Client: The target is PhnH, a phosphonate C-P lyase system protein from Hyphomicrobiales: MESAILEGAFAAPVFDSQAAFRAILAALAEPGTAHRLPASAPPAPLSPTAGSIALSLCDHETPVAIDPAFRAAAPWITFHTGAPVTDDRTAARFAFLSGLDTIPPGFGVGDDLYPDRSATLVAPIRLEGRRMTLSGPGIDGTRTIAASFTDAFLDGWAANRALFPRGLDLILVDEISGAVLALPRTTEVTCTSR

The starting nanobody, numbered sequentially along its chain, is: QVQLQESGGGLVQPGGSLRLSCAASGFVLNETAYNWVRQAPGEGREWVSSINRLRDYPYYADSVKGRFTIARDNVKNTLYLLMDSLKSDDTAVYYCARWGKKMQPSRFNTQSWGQGTQVTVSS

Backbone model:
């Protein structure tokens, strides 16, 4: 709906944008820790938390890829952030995914000279299910979380980690609780029940 | 310091055409994203169309898709909205808006709005 495009950004834009950005940075600094963002109201079915991530991170210099299920939110993202929306996954700096059964192909992973020229994927997760053991920078020893990762995802994530220093980074949203977690490319994820 | 001035509105018959212009001063038009927004009498604002600098790839509201065209002329520093096949439902004040850069550390963007131009589709 066209009127929904102009609405649903942060209620207190200056303070909420800063709070969201700080929470995302904290999530990246300590992978697997849960964080909350100020809510937004993007066009459904893009979640309020995913909308807040877009409002905080995207701008007119960051092309955005959006899964087809979220096409109603594309003009909302462009209107509120100025970000170009693209179908070209290789150009995307951010992608908003409707699922994470596998790591989707075609996103930029950077190159040896500029490994940071890569995509960050924003994707849904449920913080329930199998126990996952996380390790890597920002984790003292290991961290255990419950997460709905599939075996196909875990295989793809191991392959992504093997690309270091290249690779993708993930920001994960539990759409029921609103919790945000991050998996930088350096974070190992294992599941002992496999 | 950024000023946007819309022009080109007027009275037109159903099925007619208009070209709206948005002249920009105080900045170069091709450095950010732009929107057209309209507001009919007694109604809230409605997004119409957007264009951005990195990909000259326009977006349109479903209500105007196929009838309206957004364009940017960087030589004249002017944003356009070409409106064809106008309907009475298109009667509104039309505004252009642009985004500034995100301000650190807040990551907050500002929008600048023009004064608007009236489009009336009579029937």

Consultant: All structures and binding outcomes here are computed predictions, not measurements.

Client: What does S50Y+L54V+K101L do to the nanobody?

Consultant: It is predicted to bind far more weakly. In CDR2, L54 originally rests against target P63 and P84, while S50 and CDR3's K101 only graze the target. Valine may fall short, or tyrosine may crowd the interface, but no reliable structure emerges to tell.

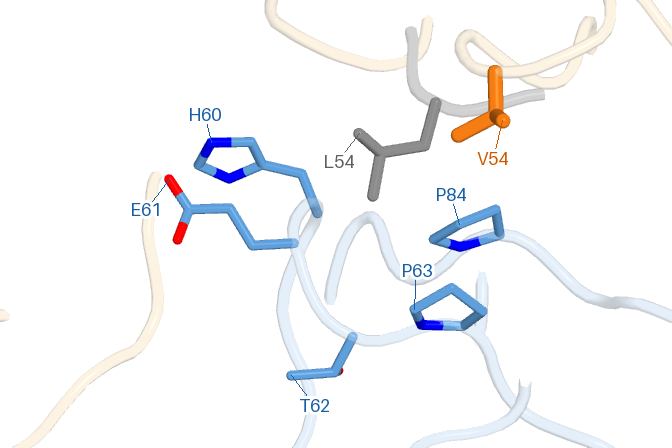
L54V near target P63 and P84, with the old side chain gray, the new one orange and target residues blue. In every panel, a dashed line is a polar contact in that particular model; the text follows the consensus of the predictions, so the two can differ.

Client: How about R55H+S106V+F108M?

Consultant: Predicted binding is about unchanged, so the start remains the running best. H55 trades a salt bridge with target D88 for contact with T86. In CDR3, V106 leans on target Q18 in place of a backbone hydrogen bond, and M108 covers target P13 and V14 as phenylalanine does. Gains elsewhere, including a salt bridge from K101 to target E61, may offset the losses.

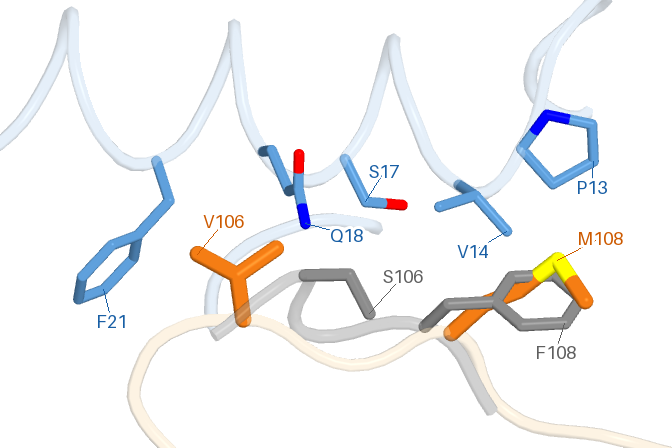
F108M and S106V beside target P13, V14 and Q18.

Client: And N35L+P105S?

Consultant: This candidate is expected to bind much more weakly, and it cannot be placed with confidence. CDR1's N35 normally meets target F79, whereas P105 just brushes target Q18. Leucine looks a natural partner for phenylalanine, but asparagine's polar group may matter to the nanobody's own structure.

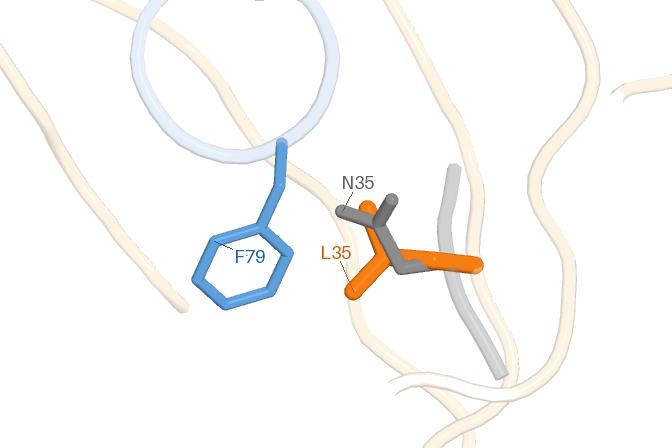
N35L overlaid on the earlier pose, beside target F79.

Client: What about N35Y+R53Y+L54N?

Consultant: Again, modelled binding is far weaker, with no dependable pose. Tyrosine at 35 may be too large beside target F79, and N54 offers target P63 and P84 less hydrophobic surface. The original R53 only skims target H60.

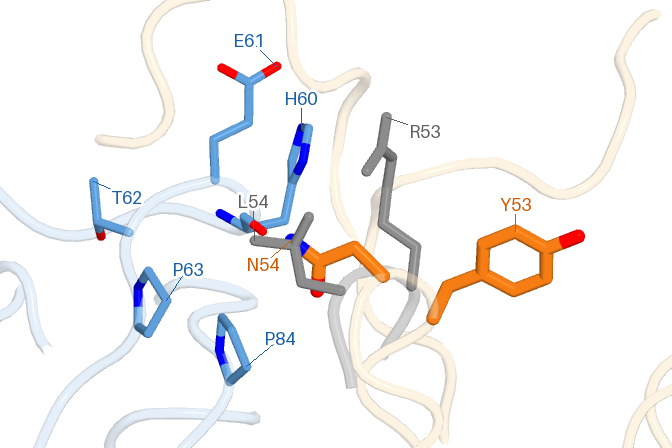
L54N and R53Y overlaid on the earlier pose, near target H60, P63 and P84.

Client: What comes of E31D+N35D+G100L?

Consultant: Much weaker predicted binding, and an uncertain placement. E31 and G100 start out hardly touching target H60. Burying a charge near target F79 could be costly, as could replacing a flexible CDR3 glycine.

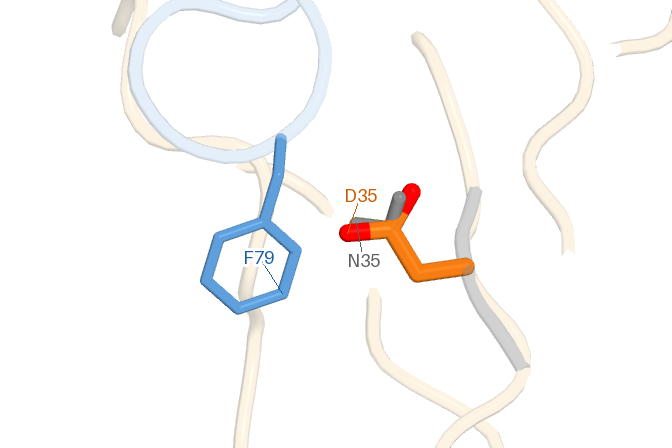
N35D overlaid on the earlier pose, next to target F79.

Client: How does K102W+R107L fare?

Consultant: It is predicted to bind far more weakly. In the start, these CDR3 residues hydrogen-bond to the target backbone, K102 at L55 and C58, and R107 at L57. Hydrophobic replacements may suit that polar spot poorly, though their contacts are unresolved.

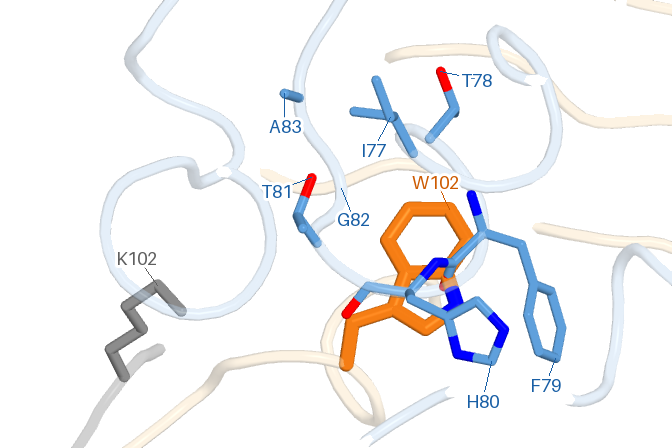
K102W overlaid on the earlier pose, with target I77 through A83.

Client: And N52H+Y59R+F108L?

Consultant: Binding is computed to be much weaker, without a trustworthy structure. The original residues all meet nonpolar target surface: N52 at P84, Y59 at A74 and V85, and F108 at P13 and V14. Charged arginine seems a poor match, but its effect is not isolated.

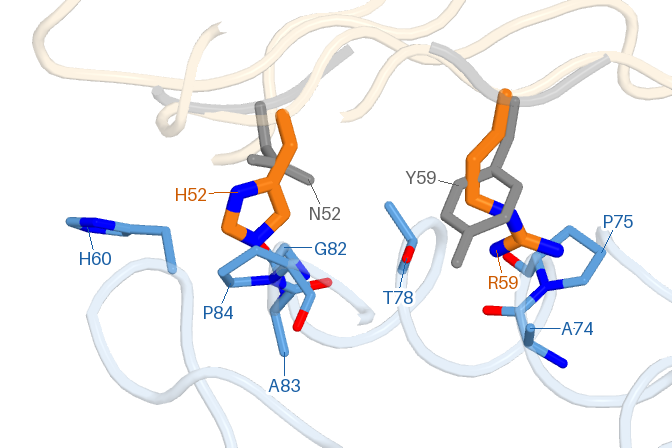
Y59R and N52H overlaid on the earlier pose, near target A74, T78 and P84.

Client: What happens with R55E+K102S+Q111F?

Consultant: It is predicted to bind far more tightly and becomes the running best. In CDR3, F111 gives up glutamine's hydrogen bond to the backbone of target F79 but sets an aromatic ring against that residue. E55 and S102 make no lasting contact, so the bridge to target D88 and lysine's backbone bonds are dispensable here. Meanwhile W99 gains target D59 and H60, and P105 gains target V14. Aromatic pairing and a resettled CDR3 are plausible causes, though no single mutation can take the credit.

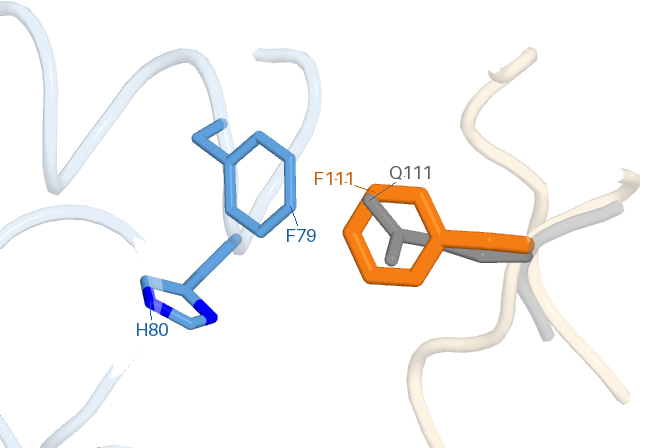
Q111F beside target F79 and H80.

Client: What does adding A33S+Q104R+N109P do?

Consultant: Modelled binding weakens sharply. In the running best, N109 hydrogen-bonds to the backbone of target L55 and H80, and proline, having no donor, loses those bonds. S33 loosens alanine's contact with target G82, while position 104 has no steady partner either way.

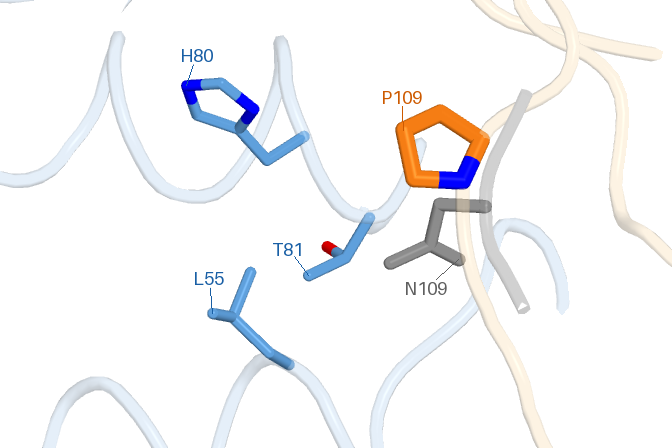
N109P near target L55, H80 and T81.

Client: How about T32S+A33R+R53H?

Consultant: This candidate is expected to bind much more weakly and has no convincing pose. Beforehand, T32 touches target H60, R53 bonds to that residue's backbone, and A33 sits against target G82. Such a close approach probably leaves little room for arginine.

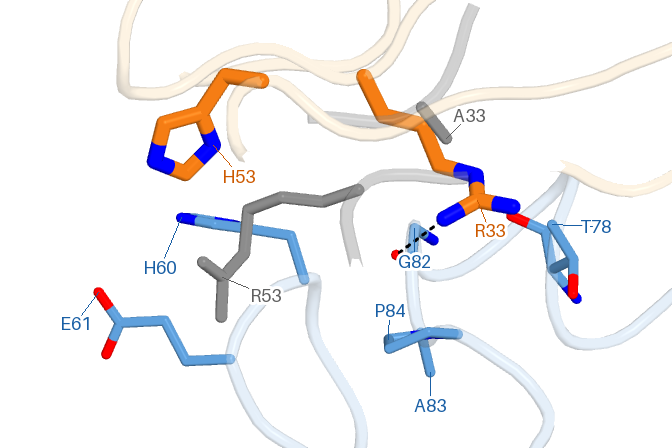
A33R and R53H near target H60 and G82.

Client: And N52F+E55Y+F111I?

Consultant: Far weaker binding is predicted, and the new contacts are unknown. E55 has no stable contact to lose, but phenylalanine at 52 may crowd target P84, and I111 removes the ring facing target F79.

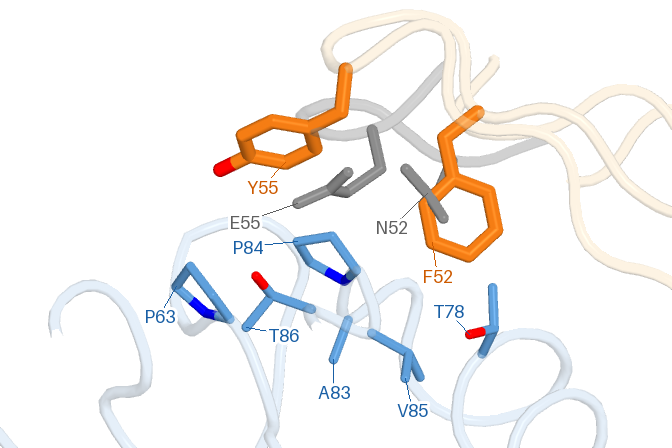
N52F and E55Y near target P63, P84 and T86.

Client: What about N52T+Q104R?

Consultant: It is predicted to bind more tightly, so both mutations join the running best. T52 keeps target P84 and adds T78, perhaps through its methyl group, and Y59 regains target V85. R53 loses its backbone bond to target H60, and R107 its salt bridge with target D59. R104 remains without a steady partner, making threonine the likelier contributor, though that is unproven.

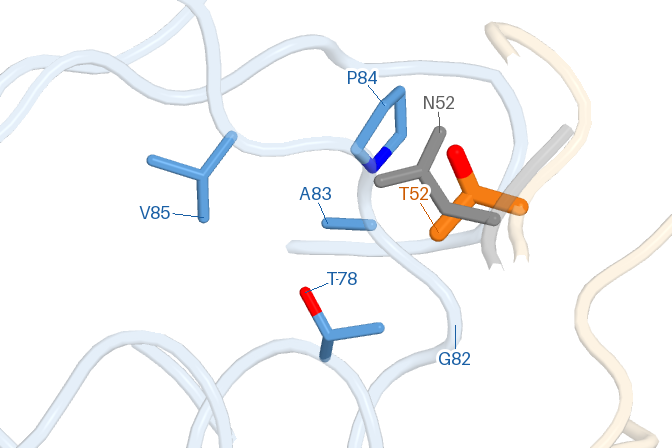
N52T beside target T78 and P84.

Client: How does T32Y+M103P compare?

Consultant: It binds far more weakly in the prediction. Y32 meets target H60 as threonine does, and position 103 holds no contact before or after, so these contacts explain little. Proline may reshape CDR3, since P105 leaves target V14 while R107 regains target D59.

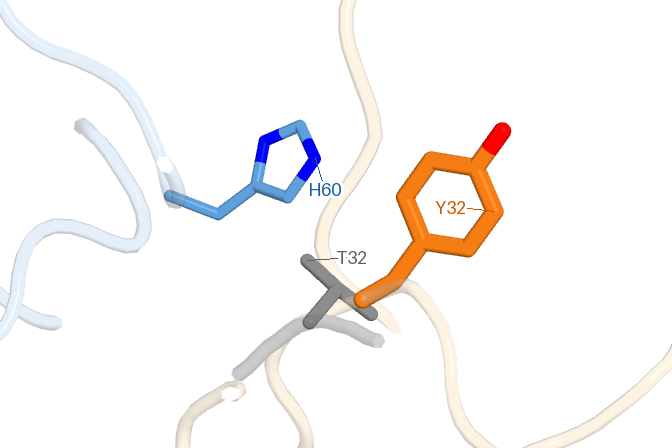
T32Y next to target H60.

Client: And T32Y+A33S+M103P?

Consultant: This too is predicted to bind much more weakly than the running best. S33 adds a hydrogen bond to the backbone of target G82, yet that does not rescue the other two mutations. P105 again leaves target V14, and N109 loses its bond to target L55.

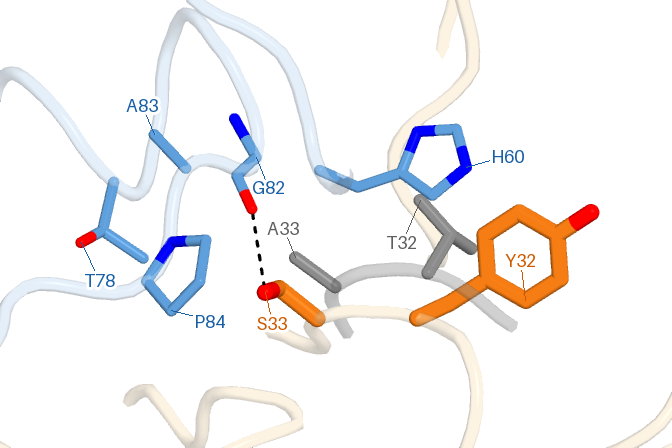
A33S and T32Y near target H60 and G82.

Client: What does Y59S+N109Q+F111W give?

Consultant: A large drop in predicted binding. Serine abandons the patch of target A74, P75, T78 and V85 that Y59 covers. Q109, one carbon longer than asparagine, loses the backbone bonds to target L55 and H80. W111 still meets target F79, so the other two mutations look more suspect.

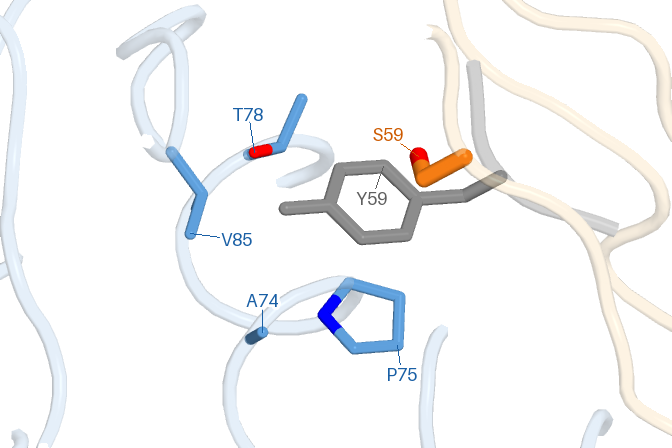
Y59S with target A74, P75, T78 and V85.

Client: How about R53G+W99K?

Consultant: It is expected to bind far more weakly. K99 keeps the backbone bond to target H80 and contacts from H80 to G82, but lacks tryptophan's reach to D59 and H60. G53 also lets go of target H60, so uncovering that loop may be the cost.

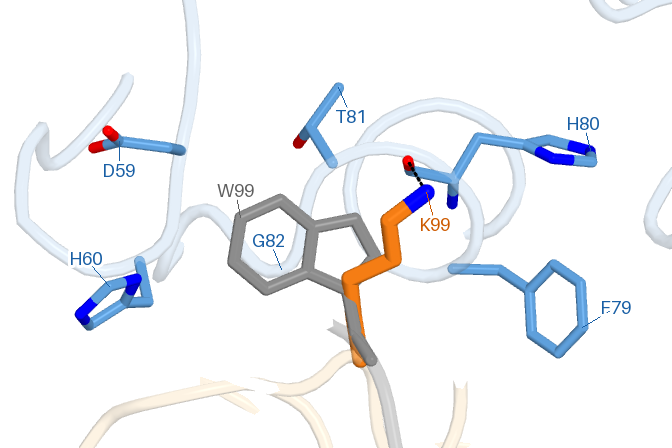
W99K among target D59, H60, H80 and G82.

Client: And T32Y+W99K+M103P?

Consultant: Predicted binding is weaker. Y32 stays on target H60, while K99 again misses target D59 and H60. The drop is milder than with T32Y+M103P alone, so lysine is not harmful in every setting. New bonds from R53 to the backbone of target H60 and E61 may compensate.

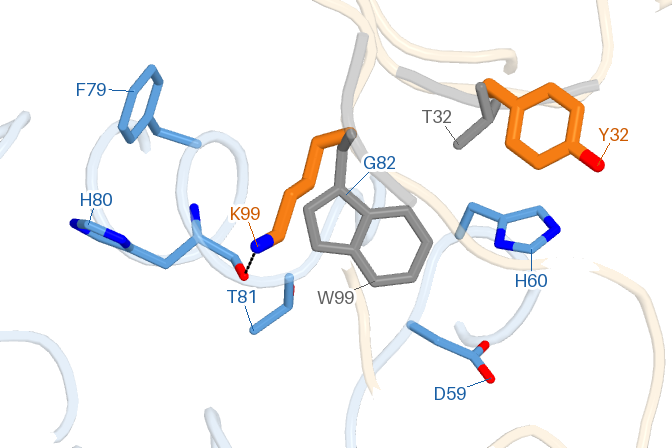
W99K and T32Y near target D59, H60 and H80.

Client: What about T32Y+W99K+N109P?

Consultant: It is modelled to bind much more weakly. Y32 and K99 both lose target H60, K99 also loses target D59, and P109 forfeits the bonds to target L55 and H80. R53 gains a bond to the backbone of target H60, apparently too little to make up the difference.

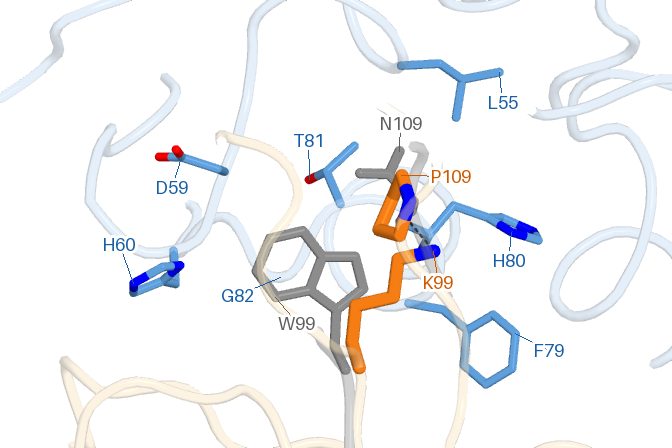
W99K and N109P near target L55, H60 and H80.

Client: Which design comes out best overall?

Consultant: The one carrying N52T+R55E+K102S+Q104R+Q111F, predicted to bind far more tightly than the start, with a confidently modelled interface: QVQLQESGGGLVQPGGSLRLSCAASGFVLNETAYNWVRQAPGEGREWVSSITRLEDYPYYADSVKGRFTIARDNVKNTLYLLMDSLKSDDTAVYYCARWGKSMRPSRFNTFSWGQGTQVTVSS

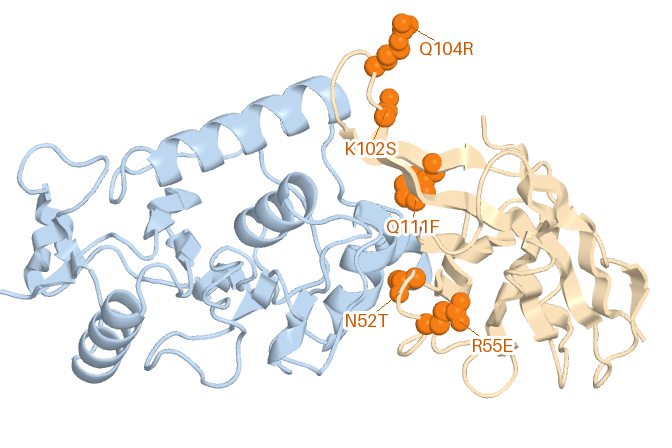
The final complex, with the target pale blue, the nanobody pale orange and the mutated side chains as orange spheres.

Client: So what does this target want from a binder?

Consultant: The predictions favor aromatic side chains at three nanobody positions: F111 against target F79, Y59 across target A74, P75, T78 and V85, and W99 spanning target D59, H60 and H80 to G82. They also favor compact residues at A33, facing target G82, and T52, facing target T78 and P84, plus a short hydrogen-bond donor, N109, for the backbone of target L55 and H80. Hydrophobic contacts surround these, with framework V37 and W47 on target L6, L54 on target P63 and P84, and P105 and F108 on target V14.

The predictions disfavor candidates that replace N35, put bulky residues at 33 or 52, remove the ring at 59, alter N109, or pair T32Y with M103P. Because every candidate combines mutations, these preferences for single positions remain inferences.